# Mutating a nanobody against ribosomal protein uL14

The target, large ribosomal subunit protein uL14: MVQIQTYLTVADNTGGKIAQCIKVLGGSKKRYARVGDIIVVAVKQAIPNSPVKKGDVHKAVVVRTSKEIRRKNGTYVRFDDNACVILDANLNPRGKRVFGPVARELRDANFMKVVSLASEVI

The starting nanobody (VHH): QVQLVESGGGMVQPGGSLRLSCAASGFTFGDNDMSWVRRAPGKGPEWVSTINEEGDSTYYADSVKGRFTISRDNAKNTLYLQMNSLKPEDTALYYCARGFAFPGDFSEIDHWGQGTQVTVSS

The predicted pose of the binder on its target:
Amino acid sequence: MVQIQTYLTVADNTGGKIAQCIKVLGGSKKRYARVGDIIVVAVKQAIPNSPVKKGDVHKAVVVRTSKEIRRKNGTYVRFDDNACVILDANLNPRGKRVFGPVARELRDANFMKVVSLASEVI
Amino acid sequence: QVQLVESGGGMVQPGGSLRLSCAASGFTFGDNDMSWVRRAPGKGPEWVSTINEEGDSTYYADSVKGRFTISRDNAKNTLYLQMNSLKPEDTALYYCARGFAFPGDFSEIDHWGQGTQVTVSS
Repeated sequence: MVQIQTYLTVADNTGGKIAQCIKVLGGSKKRYARVGDIIVVAVKQAIPNSPVKKGDVHKAVVVRTSKEIRRKNGTYVRFDDNACVILDANLNPRGKRVFGPVARELRDANFMKVVSLASEVI
Repeated sequence: QVQLVESGGGMVQPGGSLRLSCAASGFTFGDNDMSWVRRAPGKGPEWVSTINEEGDSTYYADSVKGRFTISRDNAKNTLYLQMNSLKPEDTALYYCARGFAFPGDFSEIDHWGQGTQVTVSS
């Protein structure tokens, strides 16, 4: 379950590796973020000499959660981690590649550019 | 109608201290993140600090970290900025703002005060 202080894998090629959620956007007192929700993250680990650096603050979209996602057909999907993709100020992906699978709920949240960069949508 | 009224600015010598206040009205103050943003002469807006709804999470620009303290009193609908060890570079018009902000991204701010002038000069 993604909330303030949750650590997330940065699932793109911006150079970020681990980020911590510092705010869940999308409403007053919103506590939890689901796939497709926008969060603000502080980068806690990054590779050297990359566009995204340790200590940076960015908007990001949640692309995987370890919490189960209930699908309309009665099945549940969950991922091995919580993961996000770093966004620019216009809510476009900052990177050019997305690593690992992303949840199909991103399509419904209008993150088609992020979906297009992913090799697998589940 | 939402109103944010800043006060407490003035002229101070380098090394001095000031405490800014922002009186809020026309909305539920405790449901809103609040920020301080400053504008130096001839420059664009610079994020200074953000505090969450409850006041238990605070964030600072690197340029003010350790010298400035953001706080709020939700019972009095007032936001504060304690500014210590002031430098000439801190000279600016200081704005109270409703919303969560961070470096380079003010898109979550939906209301601005008129600003209070802080001048640091010997």

The site on the target combined strand residues (Ile22, Lys23, Val40, Val57, His58, Lys59) with loop residues (Leu25, Gly27, Ser28, Lys29, Asp88, Ala89), mixing hydrophobic surface with charged side chains. Numbering is sequential along each chain and follows no antibody scheme.

Every structure and binding outcome here was predicted, not measured. Each mutant was compared with the parent sequence, meaning the best design up to that point.

## 1. D31N

Binder Asp31, in CDR1, made a backbone hydrogen bond to target Ser28 and a salt bridge with target Lys29. As far as predicted binding went, D31N was neutral, and the parent sequence stayed. Asn31 kept the hydrogen bond and rested against Ser28, which perhaps offset the lost salt bridge.

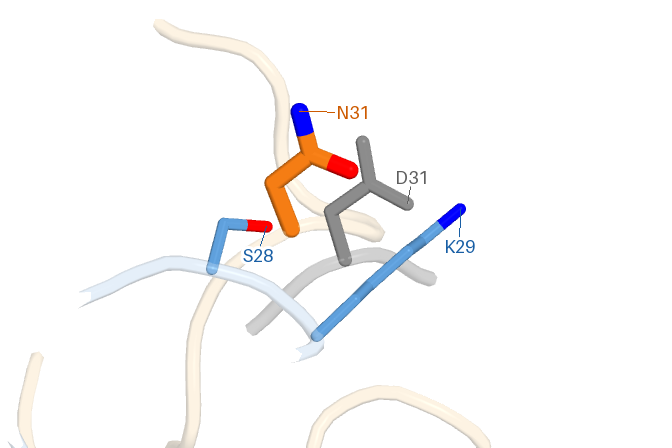
D31N, with the old side chain in gray, the new one in orange, and target Ser28 and Lys29 in blue. Dashes in these pictures mark polar contacts in a single prediction; the text goes by what most predictions agree on, which may be fewer bonds.

## 2. D33Q

Binder Asp33, also in CDR1, formed a salt bridge with target Lys23. In the model, D33Q rendered the binder far less sticky and was discarded. The mutant could not be placed reliably on the target. Glutamine is longer and uncharged, so it probably could not stand in for the acid.

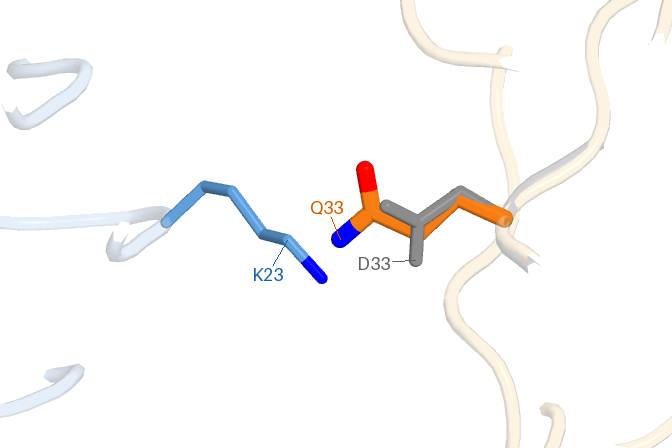
D33Q laid onto the parent's pose, with target Lys23.

## 3. E108K

Binder Glu108, in CDR3, lay against target Leu25 and paired with target Lys59. Predicted binding after E108K deteriorated sharply, and the mutation was dropped. No trustworthy pose emerged, but reversing the charge likely turned attraction to Lys59 into repulsion.

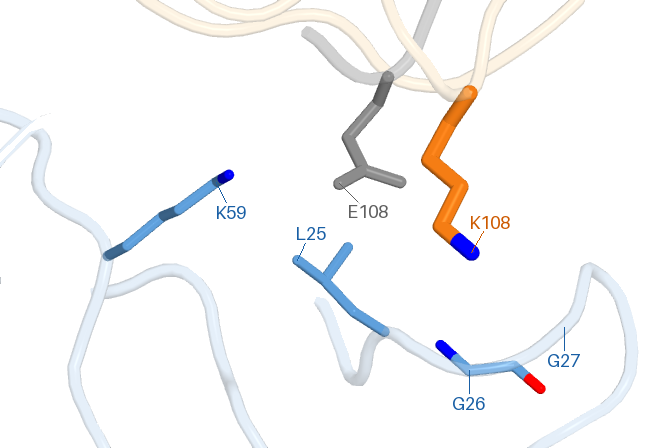
E108K with target Leu25, Gly26, Gly27 and Lys59.

## 4. D33G

D33G removed the binder side chain that paired with target Lys23. Following this mutation, the binder was expected to bind far less tightly, so Asp33 stayed. The binding pose became uncertain. Glycine offers the lysine no charge and may also have loosened the loop.

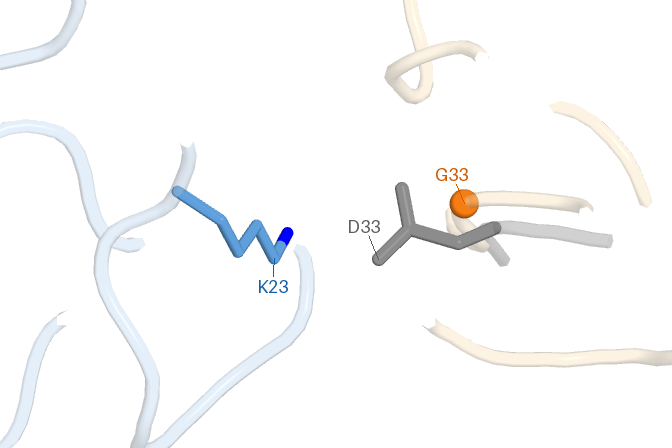
D33G with target Lys23.

## 5. F102I

Binder Phe102, in CDR3, touched target Val40, Val57, His58 and Lys59. For predicted binding, F102I was beneficial, and this mutant became the parent sequence. Ile102 touched only Val57 and His58, but binder Pro103 now met Val57, and binder Asp105 settled against target Lys59 and Ala89. The smaller hydrophobic side chain may have let its neighbors sit closer.

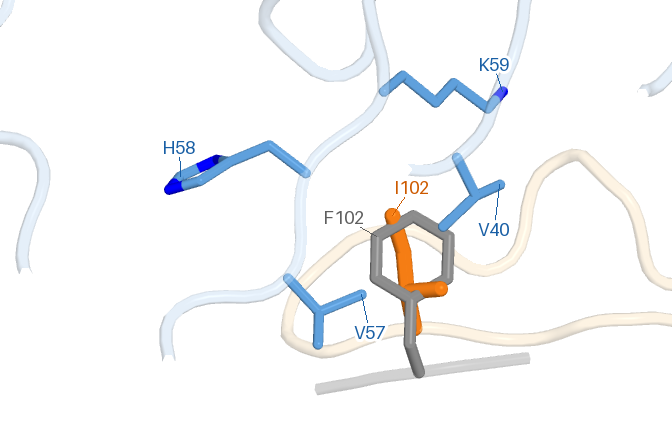
F102I with target Val40, Val57, His58 and Lys59.

## 6. D31N

In the new parent sequence, binder Asp31 only grazed target Ser28. D31N made the modelled binder stickier and was carried forward. Asn31 lay against Ser28 and made a backbone hydrogen bond to it. Unlike in mutant 1, there was no salt bridge to give up, which may explain why the same mutation fared differently.

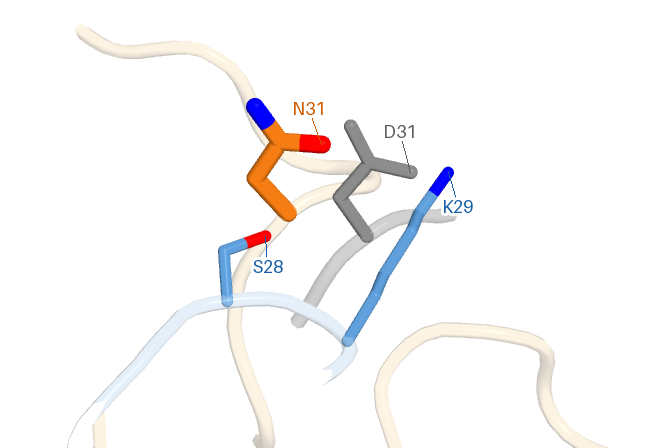
D31N with target Ser28 and Lys29.

## 7. E53W

Binder Glu53, in CDR2, formed a salt bridge with target Lys23 and leaned on target Lys29, hydrogen-bonding to its backbone. Computed binding after E53W deteriorated greatly, and the parent sequence stood. Trp53 still touched Lys29 and hydrogen-bonded to the backbone of target Ser28, while binder Asn31 and Phe100 gained contacts. These apparently could not replace the charge pairing with Lys23.

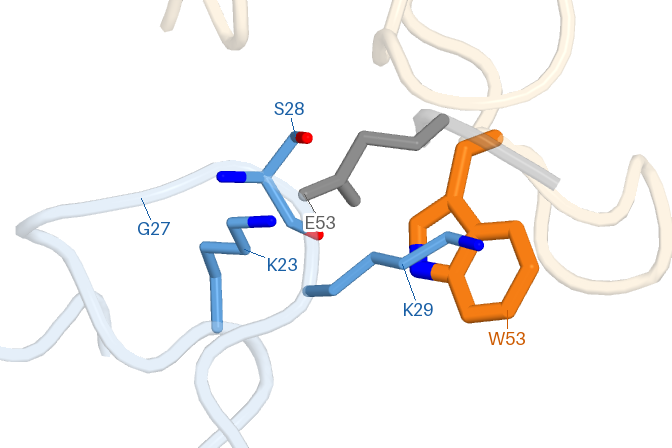
E53W with target Lys23, Gly27, Ser28 and Lys29.

## 8. D33S

D33S put a small hydroxyl side chain where binder Asp33 had paired with target Lys23. The mutant was predicted to bind far less tightly and was set aside. Ser33 scarcely reached Lys23, binder Asn31 lost its hydrogen bond to target Ser28, and binder Glu53 let go of target Lys29. Together, the glutamine, glycine and serine results suggested that position 33 needed its negative charge.

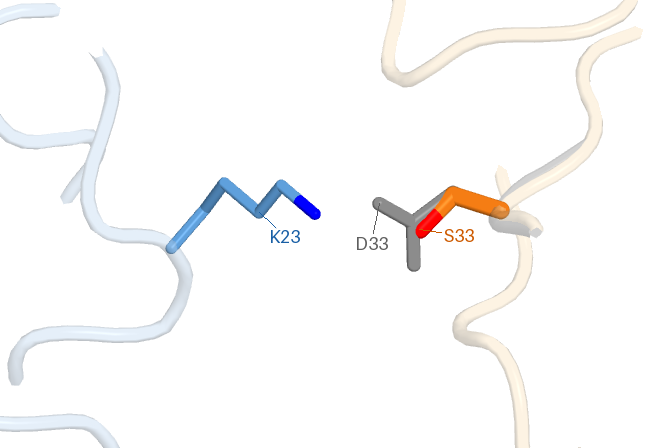
D33S with target Lys23, the parent binder laid onto the mutant's pose.

## 9. I102V

Binder Ile102 rested on target Val57 and His58. In terms of modelled binding, I102V was strongly detrimental and was not kept. Val102 reached only Val57, and binder Asn31, Glu53 and Tyr59 lost hydrogen bonds. Binder Asp62 also came near the like charge of target Asp56. Removing a single carbon seemed to shift how the whole binder sat.

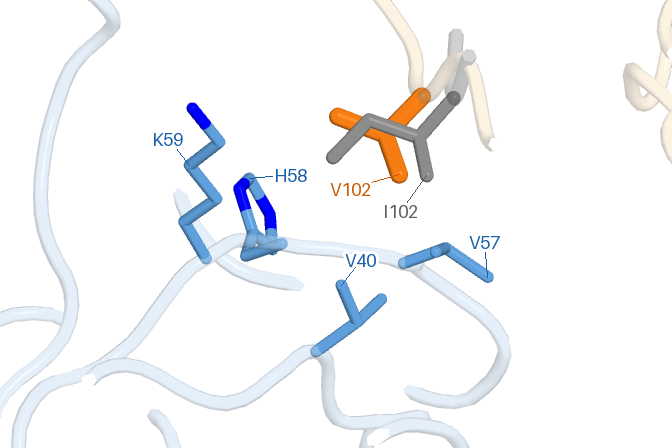
I102V with target Val40, Val57, His58 and Lys59.

## 10. G30D

Binder Gly30, in CDR1, just brushed target Lys29. G30D left the binder about as sticky in the prediction, so the parent sequence was unchanged. Asp30 also hardly reached Lys29, suggesting that an added acid gains little unless it is positioned to pair.

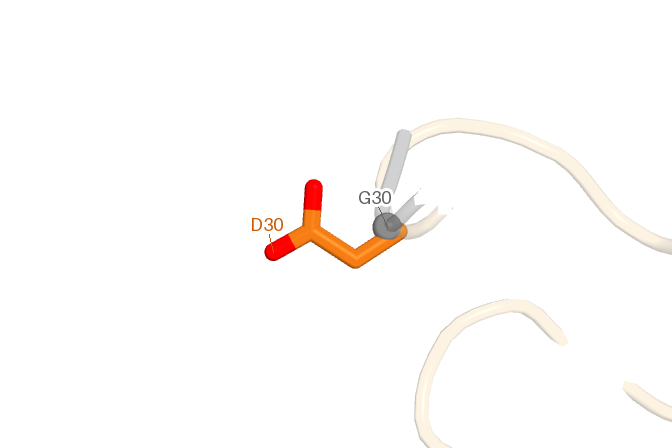
G30D, with no target residue close enough to be drawn.

## 11. N31R

Binder Asn31 sat against target Ser28 and made a backbone hydrogen bond to it. Predicted binding after N31R deteriorated, and Asn31 was retained. Arg31 placed a positive charge near target Lys29, while binder Glu53 lost its hold on target Lys23 and Lys29. Repulsion plausibly disturbed this whole corner of the interface.

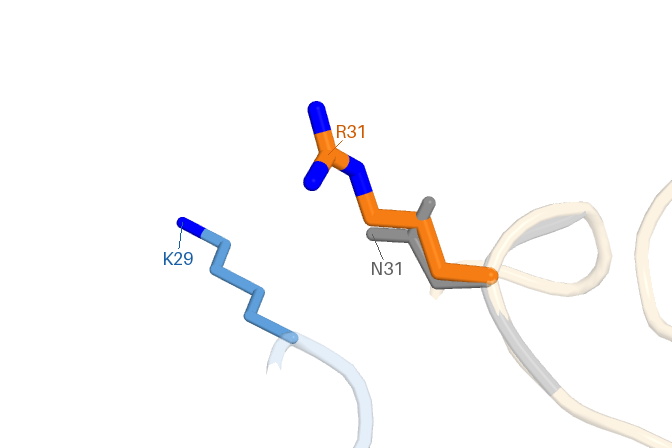
N31R with target Lys29, the parent binder laid onto the mutant's pose.

## 12. Y59L

Binder Tyr59, in CDR2, lay against target Ile22 and hydrogen-bonded to its backbone. Following Y59L, the binder was expected to bind more tightly, and the mutation joined the parent sequence. Leu59 still touched Ile22, without the hydrogen bond, and binder Ser107 gained a hydrogen bond to the backbone of target Ala89. Hydrophobic contact apparently sufficed at position 59, though the local contacts alone did not explain the gain.

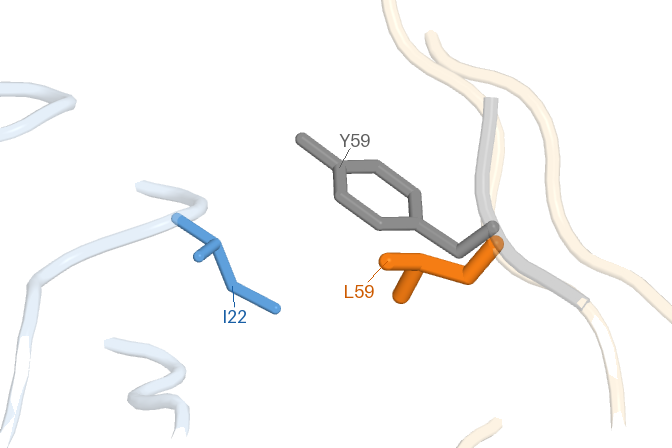
Y59L with target Ile22.

## 13. I102H

Binder Ile102 still contacted target Val57 and His58. As far as computed binding went, I102H was highly detrimental and was rejected. His102 touched the same residues, but binder Glu53 no longer leaned on target Lys29, and binder Ser107 lost its hydrogen bond to target Ala89. A flat, polar ring probably suited the surface at Val57 less well than isoleucine did.

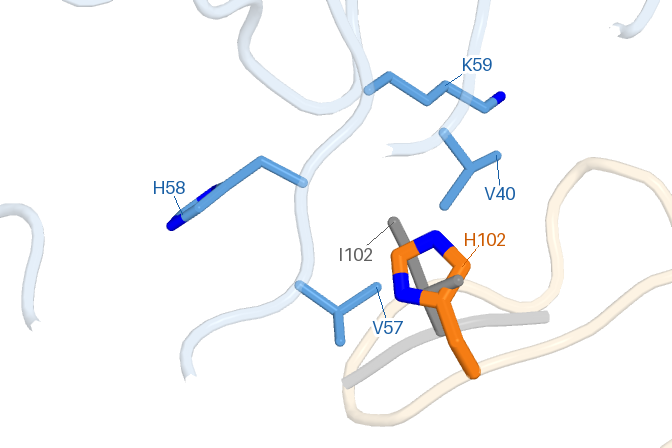
I102H with target Val40, Val57, His58 and Lys59.

## 14. E53T

Binder Glu53 engaged the charge of target Lys23 and the backbone of target Lys29. E53T rendered the modelled binder much less sticky and was dropped. Thr53 made no consistent contact with the target. With both a bulky and a small neutral replacement faring badly, glutamate's charge and reach seemed to be what mattered.

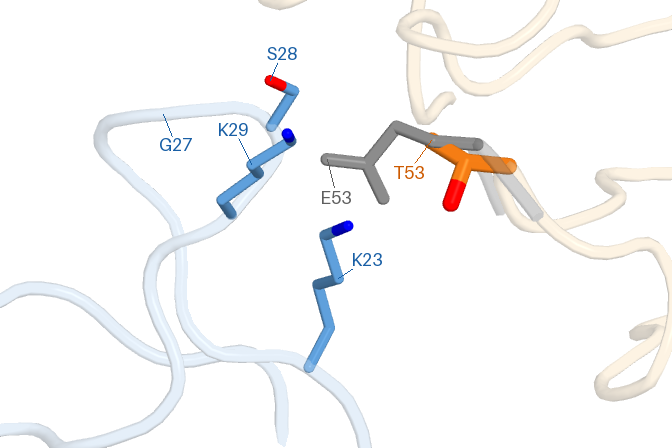
E53T with target Lys23, Gly27, Ser28 and Lys29.

## 15. F100Q

Binder Phe100, in CDR3, nestled against target Lys23, Leu25 and Val40. Predicted binding after F100Q fell steeply, so Phe100 stayed. There was no dependable pose to inspect, but a polar amide would likely cover this largely hydrophobic patch poorly.

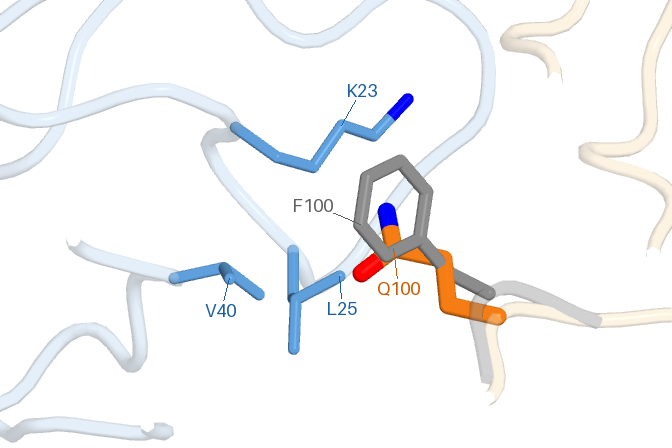
F100Q laid onto the parent's pose, with target Lys23, Leu25 and Val40.

## 16. D105M

Binder Asp105, in CDR3, formed a salt bridge with target Lys59 and touched target Ala89. Following D105M, the binder was predicted to bind far less tightly, and the parent sequence was kept. The mutant's placement was uncertain. Methionine might touch Ala89, but losing the charge opposite Lys59 presumably cost more.

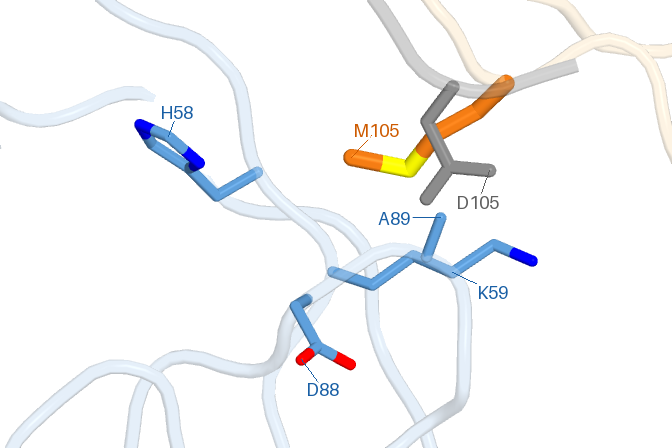
D105M with target His58, Lys59, Asp88 and Ala89.

## What the target wants from a binder

The best design carried F102I, D31N and Y59L. Its interface was modelled with confidence, and its predicted binding was far better than that of the starting nanobody.

Its sequence: QVQLVESGGGMVQPGGSLRLSCAASGFTFGNNDMSWVRRAPGKGPEWVSTINEEGDSTLYADSVKGRFTISRDNAKNTLYLQMNSLKPEDTALYYCARGFAIPGDFSEIDHWGQGTQVTVSS

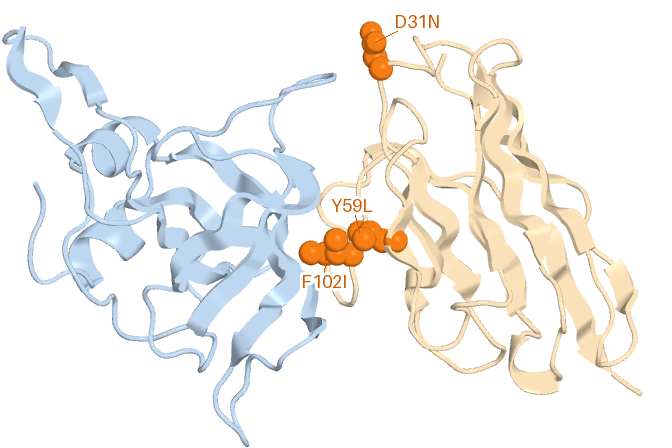
The final complex, with the target in pale blue, the binder in pale orange, and the D31N, Y59L and F102I side chains as orange spheres.

The predictions favored acids placed to pair with the target's lysines: binder Asp33 and Glu53 at Lys23, and binder Asp105 and Glu108 at Lys59. Binder Glu54 also paired with target Lys29 in the final model, but was never mutated.

They also favored well-fitted hydrophobic side chains: binder Phe100 over target Leu25 and Val40, binder Leu59 on target Ile22, and binder Ile102 on target Val57 and His58. At position 102, isoleucine did better than phenylalanine and far better than valine or histidine. Once Ile102 was present, a neutral asparagine at binder position 31 suited target Ser28.

The changes to avoid, by these predictions, were removing the acids that faced target Lys23 and Lys59, bringing positive charge near target Lys29 or Lys59, and making binder position 100 or 102 polar.